# Fitting an antibody to the strands and loops of a thioesterase

How does an antibody grip a surface where backbone hydrogen-bonding groups, hydrophobic side chains and charges lie side by side? This site on an acyl-CoA thioesterase from Muriicola poses that problem, since polar groups need new partners when a binder displaces their water.

Target sequence: MRFEMIKQVEQADLDELQHVNNVRYVQWIQDISRAHWESIAPEEIRKTAIWVVRQHLIQYRNAAKLGDTLRMQTYIKKSEGAISTRVVEMEDLSSGKPIVRSETEWCLLDSHTYRPMRISEEIRAVFIPKTET

Starting antibody Fv: VH: DVQLQESGPSLVKPSQTLSLTCSVTGDSMRGLSLSWIRKFPGNRLEYMGYVGGNGESGYNPSLKSRISITRDTSKNQYYLDLNSVTTEDTATYYCANFTSEYWGQGTLVTVSA VL: DIVLTQSPATLSVTPGNSVSLSCRASQSISSGLHWYQQKSHESPRLLIKYASQSLSGIPSRFSGSGSGTDFTLSINSVETEDFGMYFCQQTKRALFTFGGGTKLEIK

Predicted structure:
């Protein structure tokens, strides 16, 4: 299932070259990941699930500039054990060029021990789209 | 494939609130950023505004005091509320994904006494 | 705000002839322009994205060109099914405004 956000690039997002700061993209990757989870996960699950980033793999394919409109999309690529691997893709809507593609490993922690714990079927089901008729 | 379908009243009286629903099916695109666009008699299109997957919205300045675009993620539905309508708000109303690749079939709303 | 001006407002053509439709932006939008067809009682259909990119399922007689402020949709050898409204839309900046449209009608 894909989730989508729009980002209008603002002056505060830019570095000295008038391109979006590379660290800003990391913030946006986290923002869309949180928004997706919060939009589909029941409150009870959200209160008990602790997710931490284990790894980001980020490809900076093209620069975004002031006034650009980015379409950001995310989905879960796979879940194995305690790890949910999330893809984020950002596209410039004035050119159709890819801006960023990332894969982030999110690790589920036990809320009491703070150790990795297996992603339950209940949590897996949060990401499964329902068929509407 | 993603499918979009508008629903709501076809007749609204002046000064009332026009309320429409867009239902989205084809679950690969749950959490779309969604736009409302209307077509006036005379074939002019007006981009009314959008709501992102995170619930943030942007509105056409000409409508910003009267418009609200919202979503319900659990129902995969999006809503348009347009307050204080006049006969000039008579139009065919469409929902479309943010980049306007997928469009609903449209619903004609007539504003008259 | 970015204003798109389409010309002509109405274009009468005999099927088999070729036509060009113009869209001009009030400021540079790079290649962030899409073209739509809308036939009577139908929803708009995307024909060309990003000024010149073709789409699967769209007849090859439709093509787009231009960048910056001046854009053109070309229809080679117009067919009777092509009559209707044509709109341009900019995607440089939200909100994604539309041009006023060109009506393509039979001569």
């Amino acid at each position: 299932m894909r989730f989508e956000m729009i980002k209008q690039v603002e002056q505060a997002d830019l570095d000295e070259l008038q391109h979006v700061n590379n660290v800003r993209y990391v913030q946006w990757i986290q923002d869309i990941s949180r928004a997706h989870w919060e939009s589909i996960a029941p409150e009870e699950i959200r209160k008990t699930a602790i997710w931490v980033v284990r790894q980001h793999l980020i490809q900076y394919r093209n620069a975004a500039k002031l006034g650009d409109t980015l379409r950001m999309q995310t989905y879960i690529k796979k879940s194995e054990g305690a790890i949910s691997t999330r893809v984020v893709e950002m596209e410039d809507l004035s050119s159709g060029k890819p801006i960023v593609r990332s894969e982030t490993e999110w690790c589920l922690l036990d809320s009491h021990t703070y150790r990795p714990m297996r992603i339950s079927e209940e949590i897996r089901a949060v990401f499964i789209p329902k068929t509407e008729t | 494939d993603v499918q979009l379908q508008e629903s709501g009243p076809s007749l609204v009286k002046p000064s009332q609130t026009l309320s429409l629903t867009c239902s989205v099916t084809g679950d690969s695109m749950r959490g779309l950023s969604l736009s409302w666009i209307r077509k006036f008699p005379g074939n002019r299109l007006e981009y009314m505004g959008y709501v992102g997957g995170n619930g943030e919205s942007g509105y056409n300045p000409s409508l910003k005091s009267r418009i609200s675009i919202t979503r319900d993620t659990s129902k995969n539905q999006y809503y348009l509320d347009l307050n204080s309508v006049t006969t000039e708000d008579t139009a065919t109303y469409y929902c479309a994904n943010f980049t306007s690749e997928y469009w609903g079939q449209g619903t004609l709303v007539t504003v008259s006494a | 705000d970015i204003v798109l001006t389409q010309s002509p407002a109405t274009l009468s053509v005999t099927p088999g002839n070729s036509v060009s439709l113009s869209c001009r932006a009030s400021q540079s939008i790079s290649s962030g322009l899409h073209w739509y067809q809308q036939k009577s009682h139908e929803s708009p259909r995307l024909l060309i994205k990003y000024a010149s990119q073709s789409l699967s399922g769209i007849p090859s007689r439709f093509s787009g060109s231009g960048s910056g402020t001046d854009f053109t949709l070309s229809i080679n050898s117009v067919e009777t099914e092509d009559f209707g409204m044509y709109f341009c839309q900019q995607t440089k900046r939200a909100l994604f405004t539309f041009g006023g449209g060109t009506k393509l009608e039979i001569k």

All structures and binding outcomes here are model predictions, and experiments could disagree. Numbering is sequential along each chain. Binder residues are marked VH or VL, and unmarked residues belong to the target.

Initially, the backbones of VH Gly31, Ser33 and Gly53 hydrogen-bond to Glu4, while VH Phe98 rests against Ile6, Thr69 and Leu93. VL Ser31 and Gly32 bond to the backbone of Ser94, and VL Tyr50 covers the loop from Leu93 to Gly96.

## 1. VH 33 and 99

What happens on changing VH serine 33 to alanine and VH threonine 99 to leucine? Predicted affinity is higher, and this candidate becomes the parent sequence. In CDR-H1, VH Ala33 keeps the backbone bond to Glu4, which needs no hydroxyl. In CDR-H3, VH Leu99 reaches Arg71 as well as Leu93, while VH Leu32 gains contact with Arg2, Phe3 and Glu4. Broader packing may explain the pair's benefit.

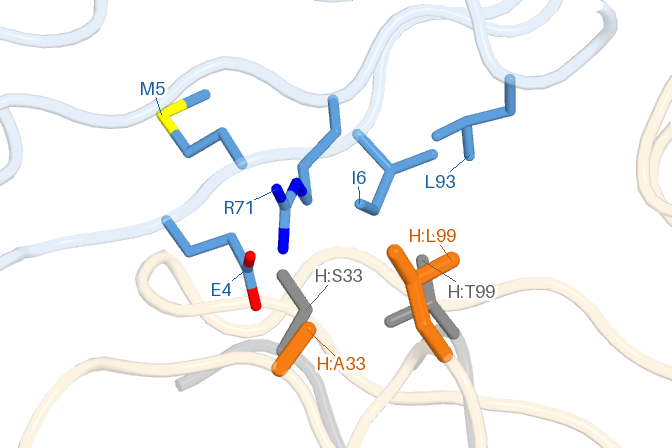
VH serine 33 to alanine and threonine 99 to leucine, with old side chains gray, new ones orange, and target residues including Glu4, Arg71 and Leu93 blue. Here and below, any dashes link polar atoms that lie close in one sampled model; the discussion ignores those that don't recur across predictions.

## 2. VH 31 and 52, VL 50

What about VH glycine 31 to valine, VH glycine 52 to glutamate and VL tyrosine 50 to valine? The combination is expected to reduce affinity greatly. VH Glu52 bonds to Ile6's backbone, but VH Val31 loses the Glu4 bond, and VL Val50 in CDR-L2 reaches only Ser95. Valine seems too short to span that loop.

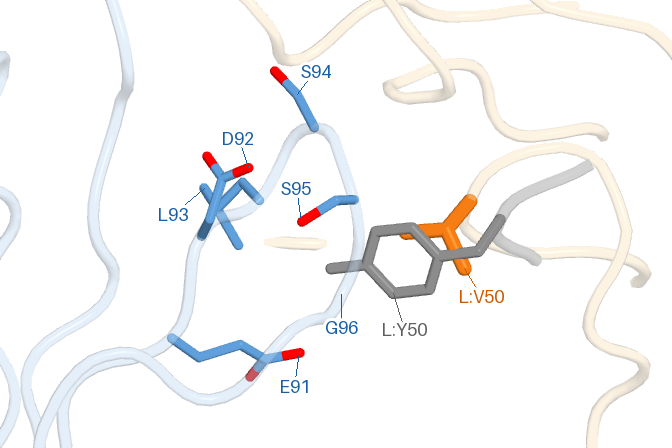
VL tyrosine 50 to valine, beside target Leu93 through Gly96.

## 3. VH 27 and 52, VL 50

How do VH aspartate 27 to asparagine, VH glycine 52 to serine and VL tyrosine 50 to proline fare? Predicted affinity is far lower. The antibody shifts, with VH Asn27 meeting Glu132 and VH Ser52 bonding to Ile6's backbone. VL Pro50 touches only Ser94 and VH Leu32 loses its packing, losses that may outweigh the gains.

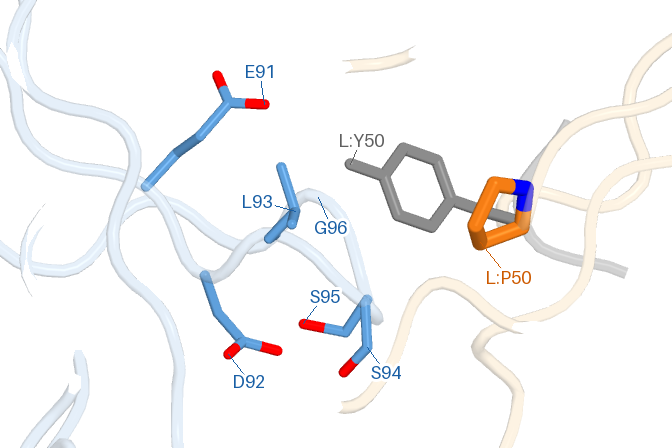
VL tyrosine 50 to proline, beside target Leu93 through Gly96.

## 4. VH 27, 32 and 99

What follows from VH aspartate 27 to asparagine, leucine 32 to methionine and leucine 99 to tryptophan? This candidate is less likely to bind, by the model. VH Trp99 adds contact with Ile6, but VH Met32 only grazes Glu4, and VL Ser31 loses its bonds to Ser94. The bulky indole may disturb the fit elsewhere.

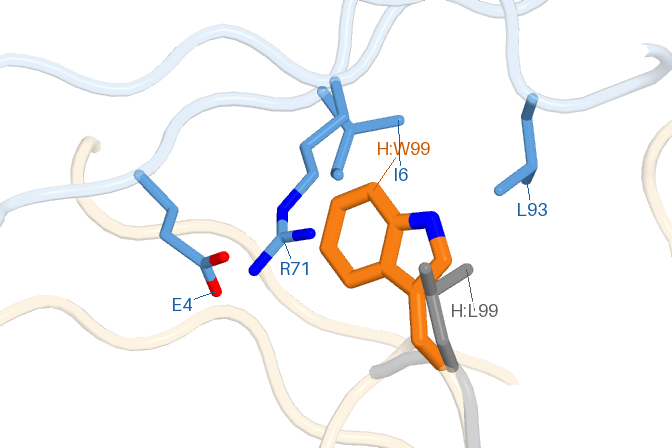
VH leucine 99 to tryptophan, near target Ile6, Arg71 and Leu93.

## 5. VH 33, VL 32

What if we change VH alanine 33 to serine and VL glycine 32 to phenylalanine? The pair is predicted to be severely damaging. No reliable binding arrangement emerges. Since the starting design accommodates VH Ser33, suspicion falls on the phenylalanine, which may crowd CDR-L1's backbone approach to Ser94.

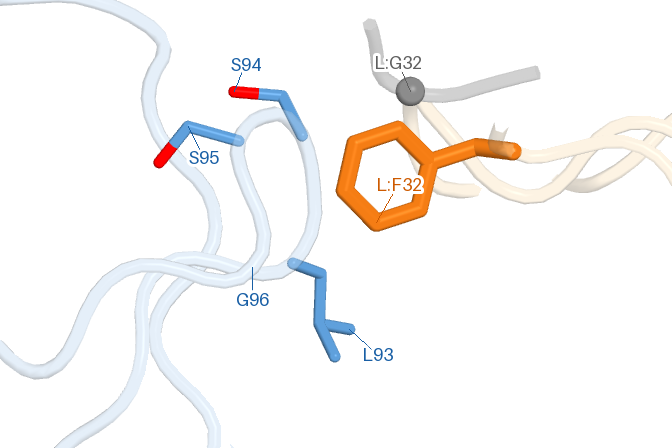
VL glycine 32 to phenylalanine, near target Leu93 through Gly96.

## 6. VH 50, VL 32

And VH tyrosine 50 to proline with VL glycine 32 to threonine? Predicted affinity is much lower, and the model cannot place the antibody with confidence. In the parent sequence, VH Tyr50 in CDR-H2 contacts Ile6 and Gln8, while VL Gly32 bonds to Ser94. Either losing the ring or crowding the backbone could be responsible.

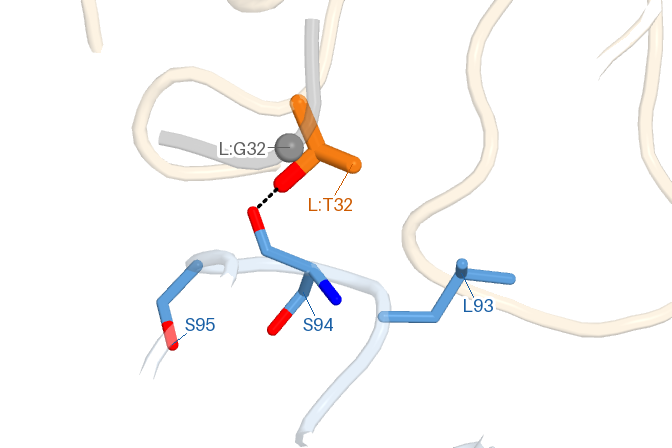
VL glycine 32 to threonine, near target Leu93, Ser94 and Ser95.

## 7. VH 52, VL 93

Where do VH glycine 52 to alanine and VL arginine 93 to glycine lead? They are expected to enhance affinity, and both enter the parent sequence. VH Ala52 brushes Glu4, Met5 and Ile6, while VL Gly93 in CDR-L3 gives up arginine's bond to the Gly67 backbone. The contacts do not readily explain the gain.

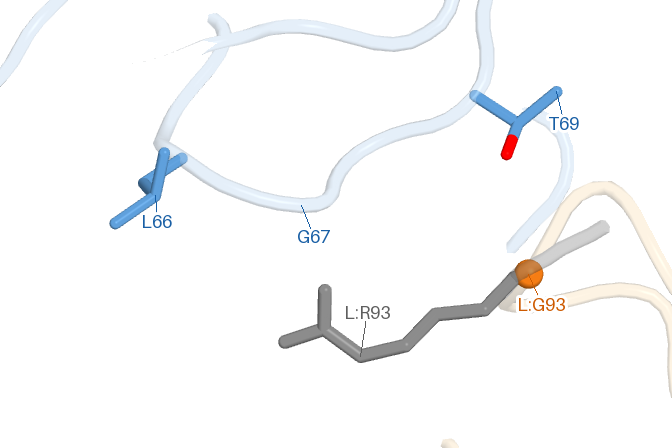
VL arginine 93 to glycine, near target Gly67 and Thr69.

## 8. VH 50 and 98

What comes of VH tyrosine 50 to proline with VH phenylalanine 98 to methionine? Predicted affinity is lower. Both new residues still touch Ile6, and VH Met98 retains Leu93, but CDR-H1 loses packing against Arg2, Phe3 and Glu4. The aromatic rings may help position neighbouring loops.

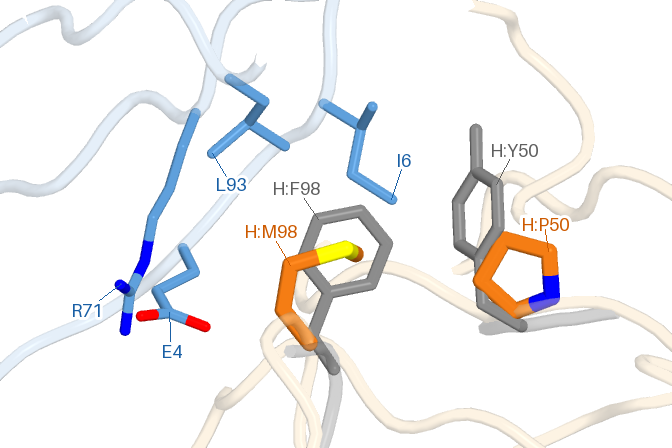
VH tyrosine 50 to proline and phenylalanine 98 to methionine, near target Ile6 and Leu93.

## 9. VH 31, VL 50

How does the site respond to VH glycine 31 to leucine and VL tyrosine 50 to leucine? The pair is predicted to be damaging. VH Leu31 keeps the Glu4 bond and adds Met1, Phe3 and Ile40. However, VL Leu50 touches only Gly96, and VH Leu99 and VL Thr91 lose interactions with Leu93. Hydrophobicity alone may not replace tyrosine's flat face.

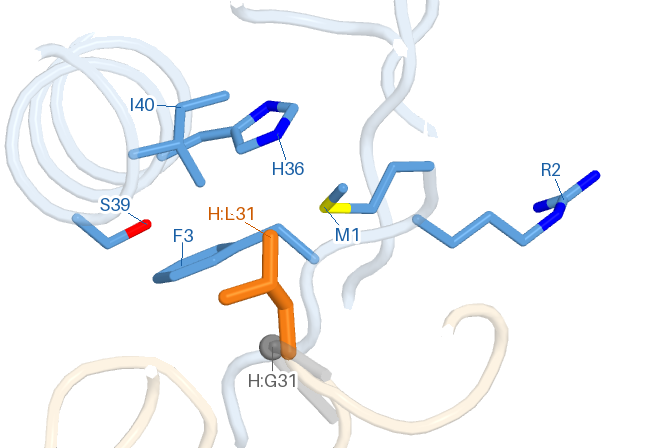
VH glycine 31 to leucine, near target Met1, Phe3 and Ile40.

## 10. VH 32, VL 50 and 93

What of VH leucine 32 to proline, VL tyrosine 50 to glutamate and VL glycine 93 to alanine? Binding is far less likely, by the model. VH Pro32 trades Arg2, Phe3 and Glu4 for Met1, VL Glu50 meets only Ser95, and VL Ala93 makes no lasting contact. Bonds to the Leu93 and Ser94 backbones also disappear. A carboxylate plausibly sits poorly near Glu91.

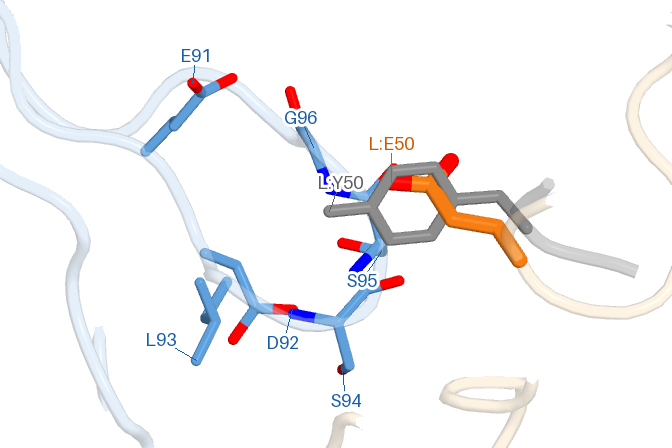
VL tyrosine 50 to glutamate, beside target Glu91 through Gly96.

## 11. VH 30 and 54

What would you expect from VH arginine 30 to isoleucine and VH asparagine 54 to aspartate? They are predicted to be tolerated, with affinity about level, so the parent sequence stays. VH Ile30 remains peripheral, and VH Asp54 keeps Met5 while losing Phe3. Little seems to depend on these differences.

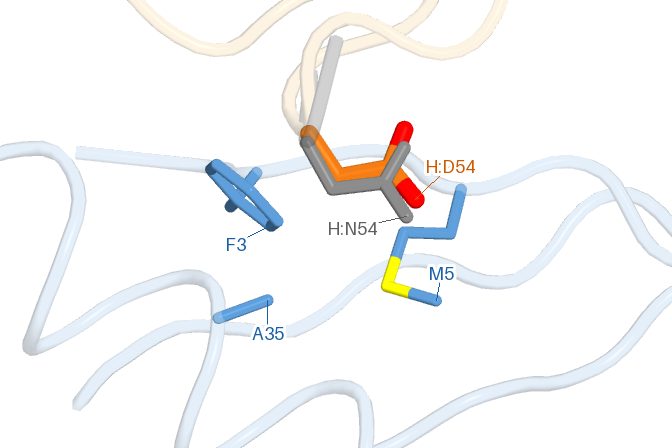
VH asparagine 54 to aspartate, near target Phe3 and Met5.

## 12. VH 32 and 98, VL 30

How about VH leucine 32 to alanine, VH phenylalanine 98 to tyrosine and VL serine 30 to glutamate? The set is predicted to be advantageous, and all three carry forward. VH Ala32 now packs against Met1, and VH Tyr98 keeps a ring against Ile6 and Leu93. VL Glu30 turns a glancing contact with Ser94 into a hydrogen bond and forms a salt bridge with Lys65. These attractions may outweigh repulsion from nearby Asp68 and Asp92.

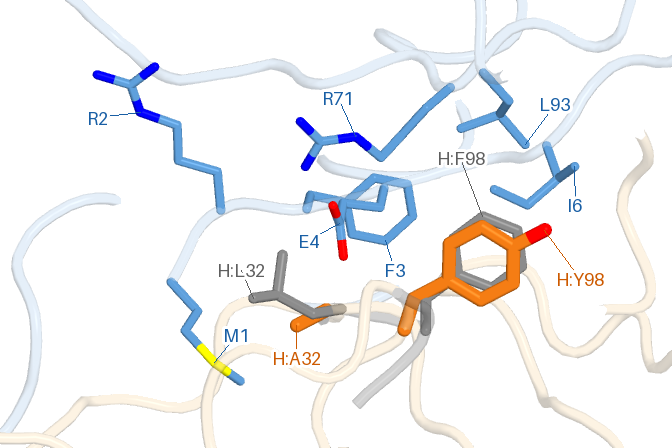
VH leucine 32 to alanine and phenylalanine 98 to tyrosine, near target Met1, Ile6 and Leu93.

## 13. VH 99, VL 93 and 94

What results from VH leucine 99 to serine, VL glycine 93 to arginine and VL alanine 94 to threonine? They are expected to reduce affinity. VH Ser99 replaces packing against Arg71 with a hydrogen bond, VL Thr94 bonds to Gln8 and Thr69, and VL Arg93 only skims the surface. The new bonds may not repay the cost of shedding water.

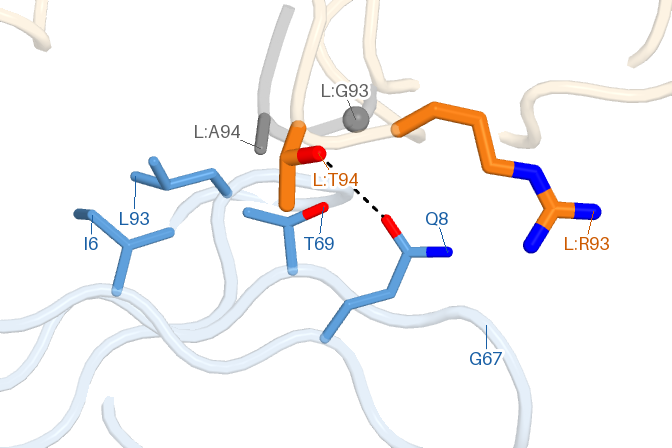
VL glycine 93 to arginine and alanine 94 to threonine, near target Gln8, Gly67 and Thr69.

## 14. VH 98, VL 92

What is the effect of VH tyrosine 98 to isoleucine and VL lysine 92 to tyrosine? Predicted affinity is lower. VH Ile98 touches Arg71 instead of Ile6 and Leu93. VL Tyr92 settles against Ser94, but VL Glu30 loses its salt bridge. Either loss could account for the decline.

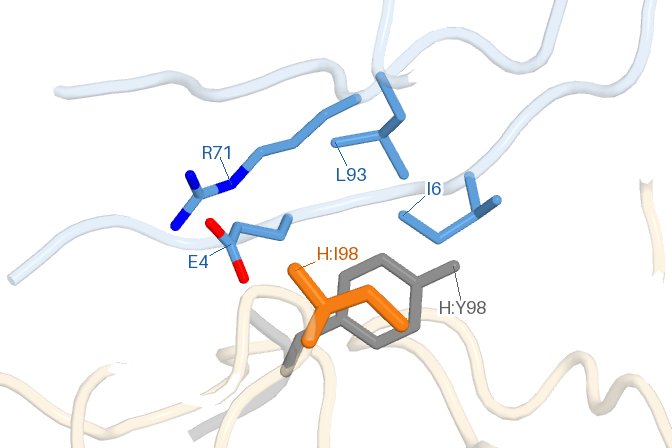
VH tyrosine 98 to isoleucine, near target Ile6, Arg71 and Leu93.

## 15. VH 30, 50 and 53

How does a candidate with VH arginine 30 to tyrosine, tyrosine 50 to histidine and glycine 53 to lysine compare? It is much less likely to bind, by the model, which finds no convincing placement. VH Gly53 in the parent sequence bonds backbone to backbone with Glu4, so lysine may lack room, though the other changes could contribute.

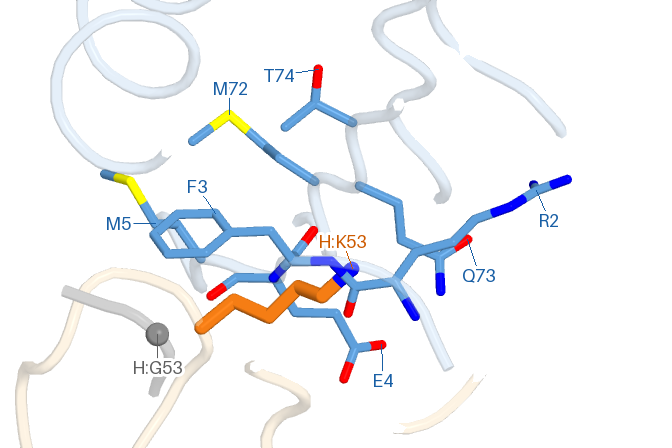
VH glycine 53 to lysine, overlaid on the parent sequence's pose, near target Phe3, Glu4 and Met5.

## What the target wants

Candidate 12 is the best overall, with a confidently modelled interface and much higher predicted affinity than the start.

Final sequence: VH: DVQLQESGPSLVKPSQTLSLTCSVTGDSMRGAALSWIRKFPGNRLEYMGYVAGNGESGYNPSLKSRISITRDTSKNQYYLDLNSVTTEDTATYYCANYLSEYWGQGTLVTVSA VL: DIVLTQSPATLSVTPGNSVSLSCRASQSIESGLHWYQQKSHESPRLLIKYASQSLSGIPSRFSGSGSGTDFTLSINSVETEDFGMYFCQQTKGALFTFGGGTKLEIK

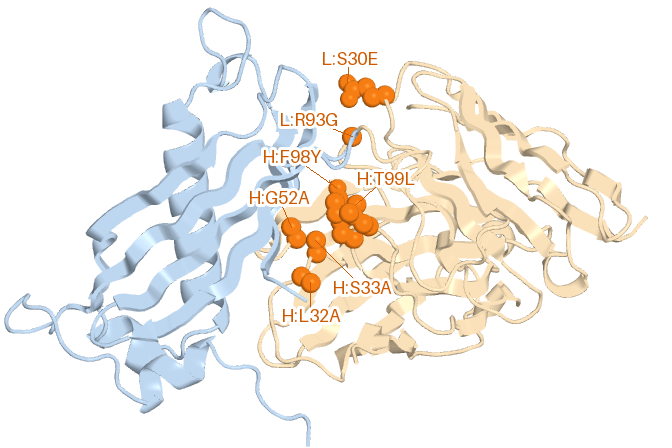
The final complex, with the target pale blue, the binder pale orange, and side chains that differ from the start as orange spheres.

Because every candidate combines changes, preferences at single positions remain inferences. The predictions favor close backbone contact at two places: Glu4, through VH Gly31, Ala33 and Gly53, and Ser94, through VL Ser31 and Gly32.

Around these small residues they favor aromatic rings, with VH Tyr50 against Ile6, VH Tyr98 across Ile6 and Leu93, and VL Tyr50 along Ser94 to Gly96 while bonding to Glu91. VH Leu99 supplies moderate hydrophobic bulk against Arg71, and VL Glu30 offers a negative charge to Lys65. The favored combination also has small residues at VH 32, VH 52 and VL 93.

The predictions argue against adding bulk at the backbone-bonding glycines, replacing those tyrosines with nonaromatic residues, and trading established packing for extra hydrogen bonds.